# Swaps in a minibinder against a bacterial META domain protein

The target is a bacterial META domain protein, possibly a single domain of it: MRWMATLLMVCALATGCESDKDNGGGGKLVGTKWRLQAWSASSLDPTRFNITAEFGDAQISGTAAVNLYGGPYTASDGNFSVGDLYITQMAGSEAAMRAEAIYMDLLGQARHYEVTGTTLTLRNASHQTTLVFRSTGQKIPEF

The starting design is a 65-residue minibinder: MIRIDLRGLSREEAIRKVRRAMEEVRREARRIGERTARMVVNFRDMVLDRIREEGAEKMVIRIPL

Folding the sequences together gives this model.
């Protein structure tokens, strides 16, 4: 599977010129809502699926293409991880089930995060970008 | 690990089973802490909303507690 094509879509959507305060140290996740735009593991276009992440006080939740998921996360100083996740187990199309499996695997591998403007980037332990989301909840003021 | 099987249930039966089963899960989660119990409640509400909108046809729920 080729992740480079997915990353190219993210680069094309990286119009985060509104975010000029990128510190690389993470940013705020609590109260934010996101939709997946790109990933590293497949040429399948993740924007075709309803893949979302919403961050509460200590929980991540959302839809992983087919199923609902939720569970604990930690995020501090650019470090990130998810704990054991609750998930439903409904059947969907083969493409949606594959997209769900890809997403859940990459989410479980995530160890670093960065919020830059309206973009959330998750990276694995080797600092390789694996998931890129676009904000759906609030515009983050530049001021 | 807790498994809540909704297959073959009507929408109304599934809602009742989720509420009852997730209350047991919530009580166990409270032994860990209030934060864990709140996560269970939030996930219960997400599942209930999905069932109300789309039904519970072949849904099974897996909880790692």
């Amino acid at each position: 599977m080729r992740w480079m094509a997915t990353l190219l879509m993210v680069c094309a959507l990286a119009t985060g010129c509104e975010s000029d305060k990128d510190n690389g140290g993470g940013g705020k996740l609590v109260g934010t809502k996101w939709r997946l735009q790109a990933w590293s593991a497949s040429s399948l276009d993740p924007t075709r699926f309803n893949i979302t992440a919403e961050f509460g006080d200590a929980q991540i939740s959302g839809t992983a293409a087919v199923n609902l998921y939720g569970g604990p996360y930690t995020a501090s100083d650019g470090n990130f991880s998810v704990g054991d996740l609750y998930i439903t187990q409904m059947a969907g199309s083969e493409a949606a089930m594959r997209a769900e499996a890809i997403y859940m695997d990459l989410l479980g591998q995530a160890r670093h995060y960065e919020v830059t403007g309206t973009t959330l980037t998750l990276r694995n332990a080797s600092h390789q970008t694996t998931l890129v989301f676009r904000s759906t909840g609030q515009k983050i003021p530049e001021f | 690990m807790i498994r809540i099987d909704l297959r073959g249930l009507s929408r109304e039966e599934a809602i009742r089973k989720v509420r009852r089963a997730m209350e047991e899960v919530r009580r166990e989660a409270r032994r860990i802490g209030e934060r864990t119990a709140r996560m269970v409640v939030n996930f219960r509400d997400m599942v209930l909303d999905r069932i109300r909108e789309e039904g519970a046809e072949k849904m099974v729920i897996r909880i790692p507690l």

Every structure and outcome here is a computer prediction, and nothing has been measured in a laboratory.

## Step 1: arginine 38 to histidine, arginine 50 to methionine, arginine 62 to asparagine

What happens when these binder arginines are replaced together?

Prediction: Binding is predicted to weaken, so the starting design remains the current lead. In its second helix, Arg38 grazes target Asp57 and Gln59, and Arg50 rests on target Leu68 and Met90. In its second strand, Arg62 lies against target Gln89 and forms a backbone hydrogen bond with target Ile87. The variant has no reliable placement, and no single swap can be blamed.

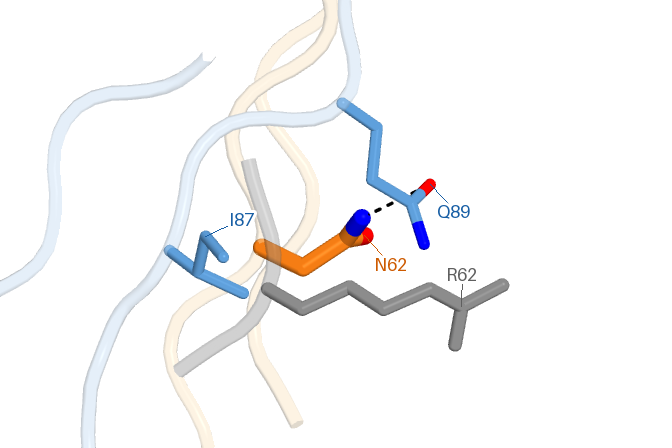
Arginine 62 to asparagine near target Ile87 and Gln89, with the old side chain gray, the new one orange and target residues blue. In every panel, a dashed line is a polar contact in that particular model; some don't hold up in repeat predictions, and the text doesn't count them.

## Step 2: lysine 58 to proline

How does proline fare in the binder loop before the second strand?

Prediction: Predicted affinity is lower. Lys58 brushes target Gln89 and Met90. Proline does the same and also grazes target Ala91, but binder Met39 loses contact with target Gly71. The rigid ring may constrain the loop and shift how the binder sits.

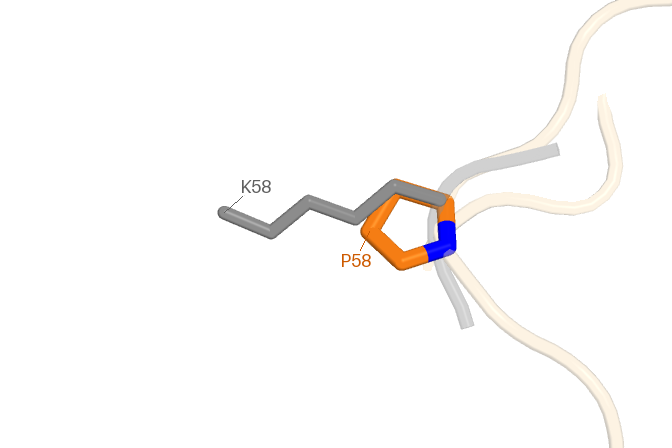
Lysine 58 to proline, with the old binder overlaid on the new pose.

## Step 3: arginine 35 to glutamate

What does reversing this charge in the binder's second helix do?

Prediction: The swap is predicted to be damaging. Both side chains lie against target Ala58, so the contacts do not explain it. One possibility is repulsion between glutamate and the nearby target Asp57.

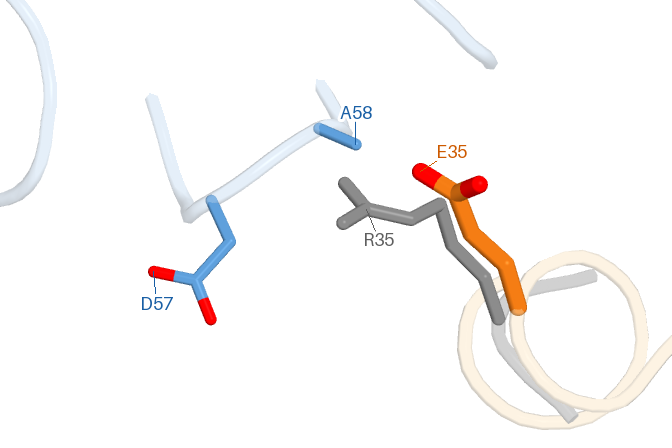
Arginine 35 to glutamate beside target Asp57 and Ala58.

## Step 4: methionine 46 to leucine

What follows from a branched side chain at this helix position?

Prediction: The predicted affinity is lower. Binder Met46 lies across target Ser61, Gly62 and Leu68, whereas the leucine variant finds no dependable pose. Leucine is also hydrophobic, so the spot may need methionine's slender, flexible shape.

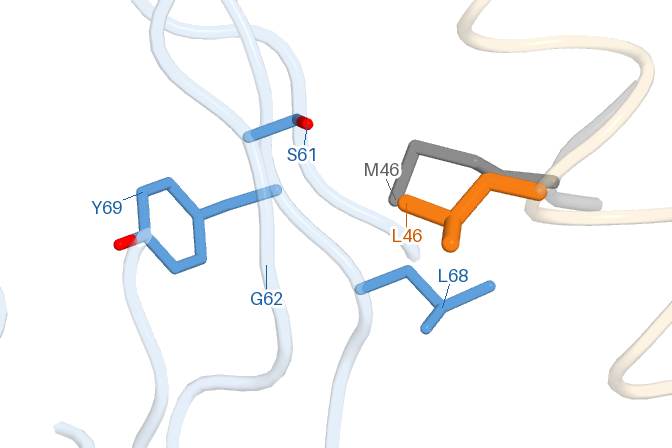
Methionine 46 to leucine with target Ser61, Gly62, Leu68 and Tyr69.

## Step 5: arginine 38 to tyrosine, valine 47 to asparagine, proline 64 to tyrosine

How do two helix swaps and one near the binder's C-terminus work together?

Prediction: They are predicted to weaken binding greatly. Beforehand, Arg38 skims target Asp57 and Gln59, Val47 skims target Leu68 and Thr88, and Pro64 nestles against target Asp84, Leu85 and Tyr86. Afterward, the binder cannot be placed with confidence. Polar asparagine beside a leucine, or bulk in place of proline, could contribute, but the effects cannot be separated.

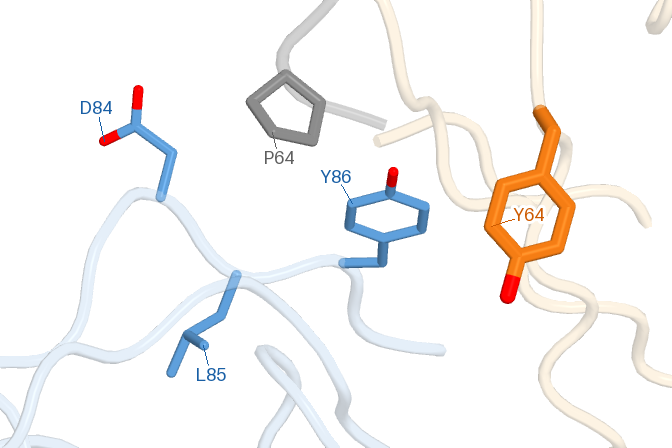
Proline 64 to tyrosine near target Asp84, Leu85 and Tyr86, with the variant overlaid on the earlier pose.

## Step 6: proline 64 to tryptophan

What does a large aromatic residue do here on its own?

Prediction: It is predicted to weaken binding. Proline's fit against target Asp84, Leu85 and Tyr86 gives way to an uncertain pose. Together with step 5, this suggests that the site prefers a compact ring or the backbone restraint that proline provides.

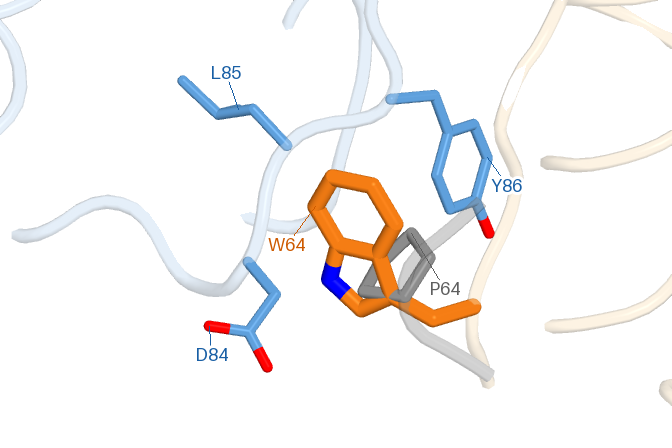
Proline 64 to tryptophan next to target Asp84, Leu85 and Tyr86.

## Step 7: aspartate 45 to asparagine, glutamate 57 to histidine, valine 60 to isoleucine

What comes of removing two binder acids and enlarging a strand residue?

Prediction: Predicted affinity is higher, and this variant becomes the current lead, carrying all three swaps forward. Helix position 45 has no lasting target contact in either form. In the loop, His57 just reaches target Met90, which Glu57 does not. Ile60 keeps valine's backbone hydrogen bond with target Gln89. Less negative charge or better packing along the strand might help, but no swap is tested alone.

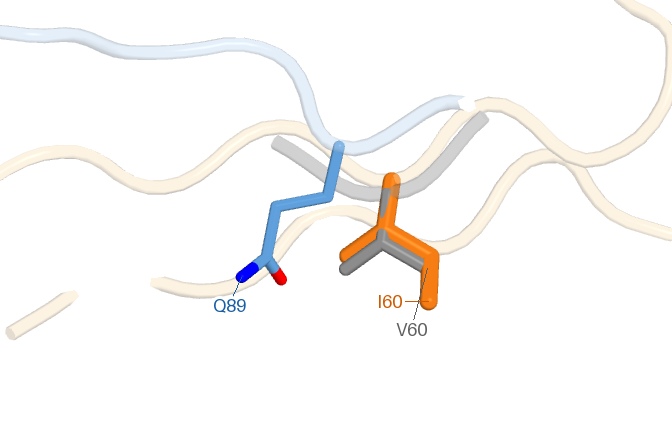
Valine 60 to isoleucine beside target Gln89.

## Step 8: valine 40 to isoleucine

How does an extra carbon at this binder helix position affect the fit?

Prediction: The swap is predicted to be damaging. Valine and isoleucine both press on target Tyr86, and the variant also brings binder Met39 against that ring. Crowding is conceivable, though the contacts show no clear cause.

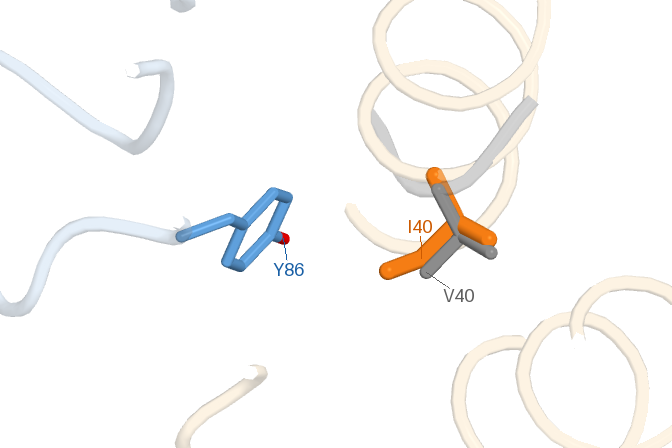
Valine 40 to isoleucine against target Tyr86.

## Step 9: isoleucine 61 to asparagine

What happens with a polar side chain in the binder's second strand?

Prediction: Predicted affinity is much lower. Ile61 only grazes target Ile87 and Thr88, yet with asparagine those contacts fade and the pose shifts. Binder Ile60 loses its backbone bond to target Gln89, while binder Met46 and Met59 leave target Gly62 and Thr88, respectively. Binder Met1 now meets target Ile87, and binder Ile2 bonds to the backbone of target Leu85 and leans on Tyr86. Ile61 may be what holds the strand in position.

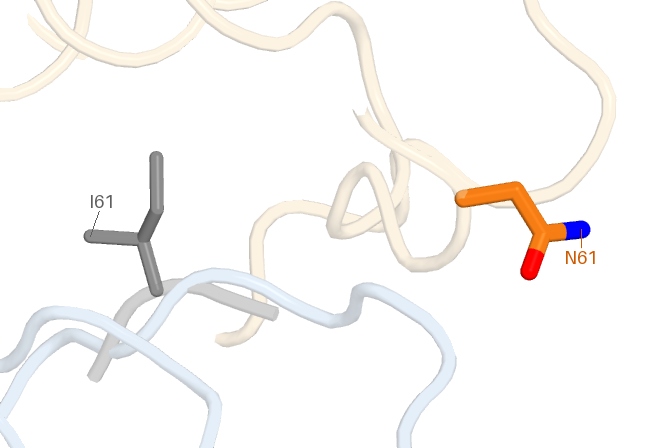
Isoleucine 61 to asparagine, with the old binder overlaid on the new pose.

## Step 10: methionine 46 to alanine

What is the effect of trimming this side chain to a methyl group?

Prediction: Binding is predicted to weaken sharply, and no trustworthy pose emerges. Alanine suits a helix, but it probably cannot cover target Ser61, Gly62 and Leu68 as methionine does.

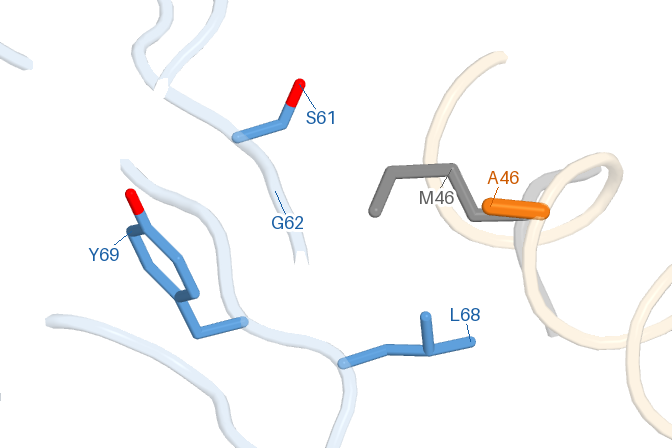
Methionine 46 to alanine with target Ser61, Gly62, Leu68 and Tyr69.

## Step 11: isoleucine 61 to valine

How does a smaller hydrophobic residue do in this strand position?

Prediction: It is predicted to be very damaging. Isoleucine's light contact with target Ile87 and Thr88 is replaced by a pose too uncertain to interpret. Since asparagine also fares badly, the position seems to need isoleucine's size as well as its nonpolar character, perhaps for packing within the binder.

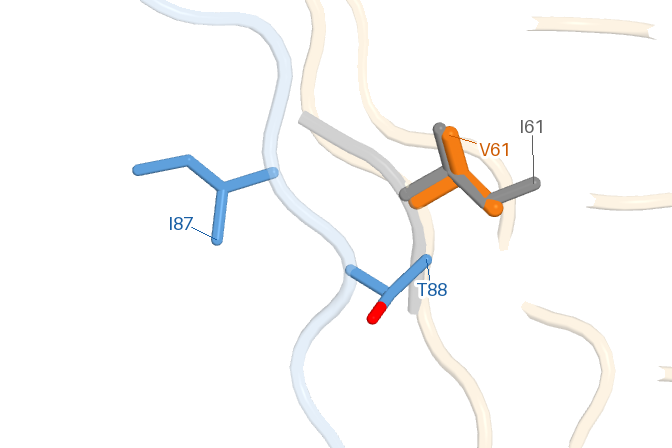
Isoleucine 61 to valine near target Ile87 and Thr88, with the variant overlaid on the earlier pose.

## Step 12: glutamate 53 to arginine

What does a charge reversal late in the binder's second helix do?

Prediction: It is predicted to strengthen binding, and Arg53 joins the current lead. Neither residue keeps in contact with the target, so any benefit is presumably indirect. As in step 7, the binder becomes less negative, which may matter over a distance.

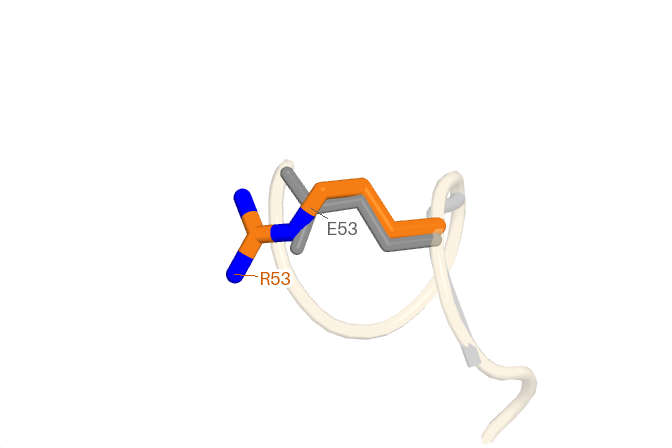
Glutamate 53 to arginine, with no target residue close enough to draw.

## Step 13: methionine 1 to glutamate

What happens when the binder begins with an acidic residue?

Prediction: Predicted affinity is lower. Neither residue has a persistent target contact, so the interface offers no explanation. Added negative charge is one possibility.

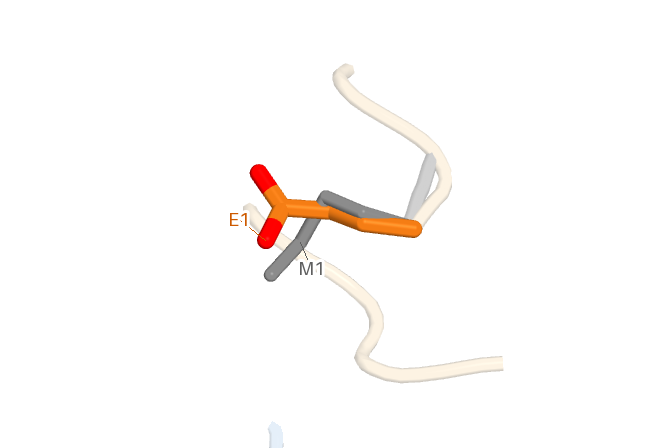
Methionine 1 to glutamate, with no target residue close enough to draw.

## Step 14: lysine 58 to proline

How does the swap from step 2 behave in the current lead?

Prediction: Here it is predicted to weaken binding greatly. Lys58 brushes target Gln89, and proline brushes both Gln89 and Met90. So small a change in contacts again points toward a constraint on the loop's backbone.

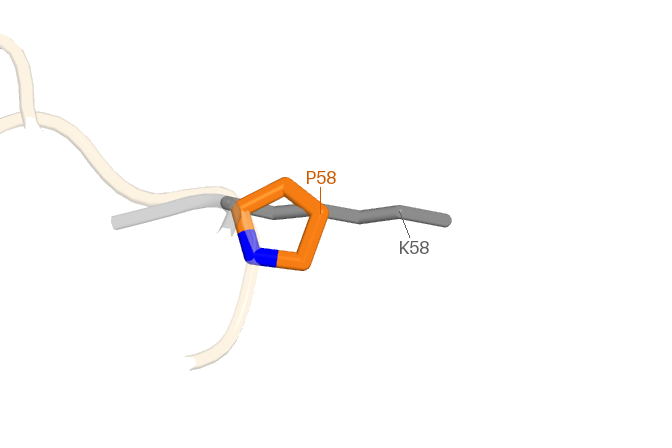
Lysine 58 to proline, with no target residue close enough to draw.

## Step 15: arginine 38 to lysine, valine 47 to isoleucine, isoleucine 60 to lysine

What results from two conservative helix swaps plus a charge in the strand?

Prediction: The predicted affinity is far lower. In the current lead, Arg38 forms a salt bridge with target Asp57, whereas Lys38 merely grazes target Gln59. Ile47 sits more firmly on target Leu68 than valine does, and Lys60 retains the backbone bond to target Gln89. Elsewhere, binder Val40 leaves target Tyr86, Phe43 leaves target Gly70, and Met59 leaves target Thr88. The interface appears to loosen broadly, with no one swap shown to be responsible.

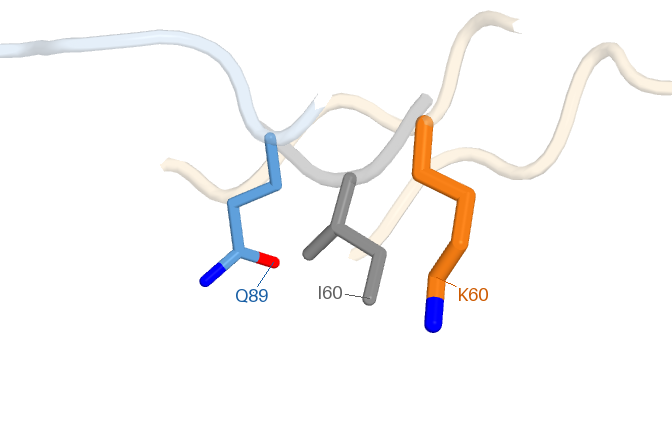
Isoleucine 60 to lysine beside target Gln89.

## Step 16: methionine 46 to arginine

What does a long, charged side chain do in methionine's place?

Prediction: It is predicted to be highly damaging. Arginine still covers target Ser61, Gly62 and Leu68, and adds hydrogen bonds to the backbone of target Gly62 and Tyr69. However, binder Arg38 loses its salt bridge and binder Phe43 loses target Gly70. The new bonds may not repay the cost of burying a bulky charge. Leucine, alanine and arginine together suggest a need for methionine's length, shape and neutrality.

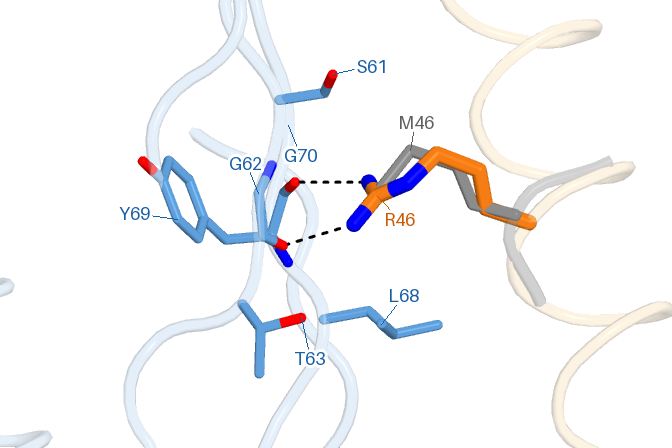
Methionine 46 to arginine among target Ser61, Gly62, Thr63, Leu68, Tyr69 and Gly70.

## Step 17: arginine 35 to glutamate, methionine 39 to isoleucine, valine 40 to isoleucine

How do these neighboring swaps in the binder's helix combine?

Prediction: Predicted affinity is much lower. Position 35 stays on target Ala58 and position 40 on target Tyr86. Ile39 keeps methionine's contacts with target Ala58, Gln59, Gly71 and Pro72 and adds Tyr86, but the backbone hydrogen bond involving target Gln59 disappears, as does binder Arg38's salt bridge. Glu35 and Ile40 are each unfavorable alone in earlier steps, so Ile39's share is unknown.

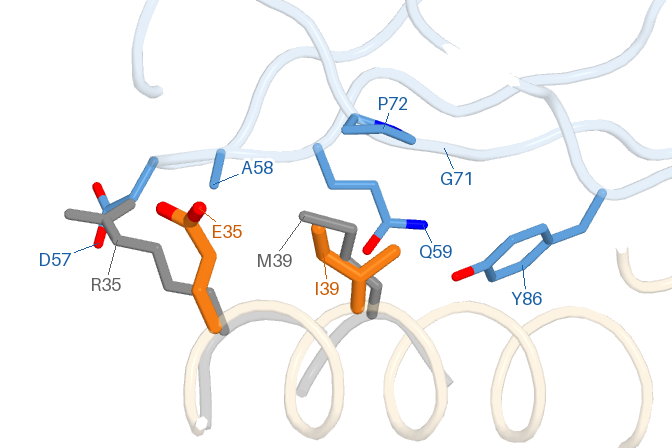
Methionine 39 to isoleucine and arginine 35 to glutamate, with target Asp57, Ala58, Gln59, Gly71, Pro72 and Tyr86.

## Step 18: lysine 58 to glutamate

What does reversing the charge in this binder loop do?

Prediction: The swap is predicted to be tolerated, with little change, and the current lead keeps lysine. Glutamate grazes target Gln89, as lysine does, and also Met90. This supports a backbone explanation for proline's effect and shows that negative charge is not penalized everywhere.

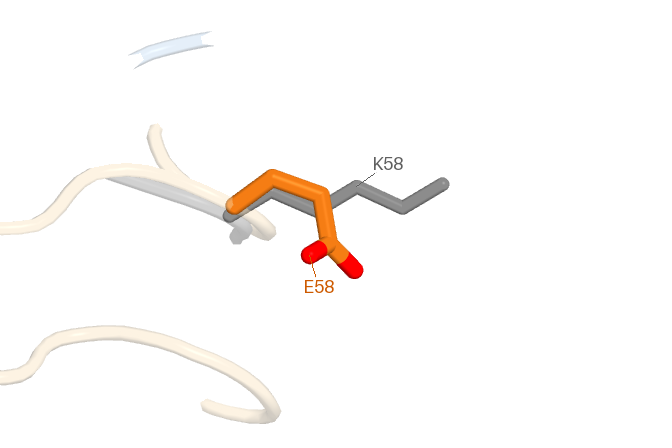
Lysine 58 to glutamate, with no target residue close enough to draw.

## Step 19: arginine 44 to leucine

What happens when this charged helix residue becomes hydrophobic?

Prediction: The swap is predicted to be advantageous, and Leu44 enters the current lead. Neither residue holds a target contact, but binder Met39 now rests on target Tyr86 and binder Val47 settles onto target Leu68. Binder Arg38 loses its salt bridge, and binder Asn42 no longer packs against target Gln59, though their hydrogen bond remains. Leucine may reseat the helix in favor of hydrophobic contact.

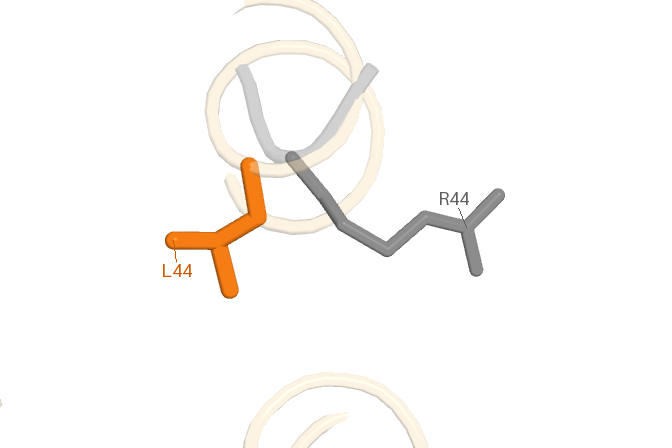
Arginine 44 to leucine, with no target residue close enough to draw.

## The overall best design

The design from step 19 carries Leu44, Asn45, Arg53, His57 and Ile60. Its predicted affinity is far higher than the starting design's, and its interface is modelled with confidence.

Its sequence is: MIRIDLRGLSREEAIRKVRRAMEEVRREARRIGERTARMVVNFLNMVLDRIRREGAHKMIIRIPL

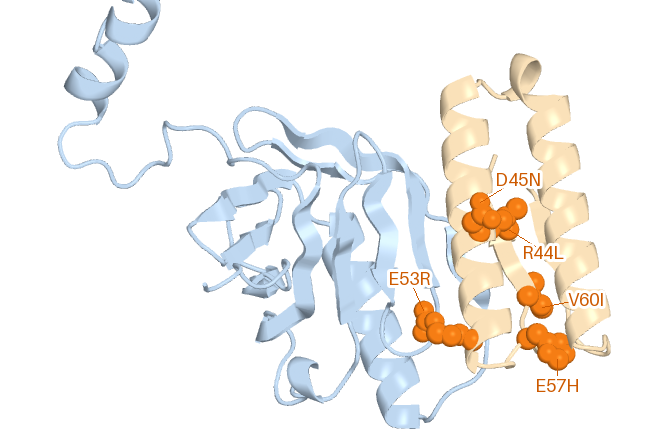
The final complex, with the target pale blue, the binder pale orange and side chains that differ from the start as orange spheres.

## What this target wants from a binder

The predictions favor a largely hydrophobic helix face laid across the target's strands. Binder Phe43, never swapped, supplies an aromatic ring over target Leu68, Tyr69, Gly70, Tyr86 and Ile87. Position 46 favors slender, uncharged methionine against target Ser61 and Leu68, and position 40 favors valine against target Tyr86. Binder Met39 covers target Gln59, Pro72 and Tyr86, and Val47 covers target Leu68 and Thr88. At the edges, binder Asn42 hydrogen-bonds to target Gln59, and Arg50 to the backbone of target Val66.

Beside the helix, the predictions favor a strand whose backbone pairs with the target's, binder Ile60 with target Gln89 and binder Arg62 with target Ile87. Isoleucine is preferred at 61 despite its slight contact. Binder Met59 rests on target Thr88 and Met90, Ile63 on target Tyr86, and compact Pro64 on target Asp84, Leu85 and Tyr86.

The predictions argue against proline at binder position 58, glutamate at 1 or 35, large aromatics at 64, isoleucine at 40, and every replacement tried at 46 and 61. Extra contacts alone do not ensure higher predicted affinity, and the salt bridge to target Asp57 appears dispensable. The favored changes leave the main contact side chains intact and lie around them, notably Leu44 and Arg53.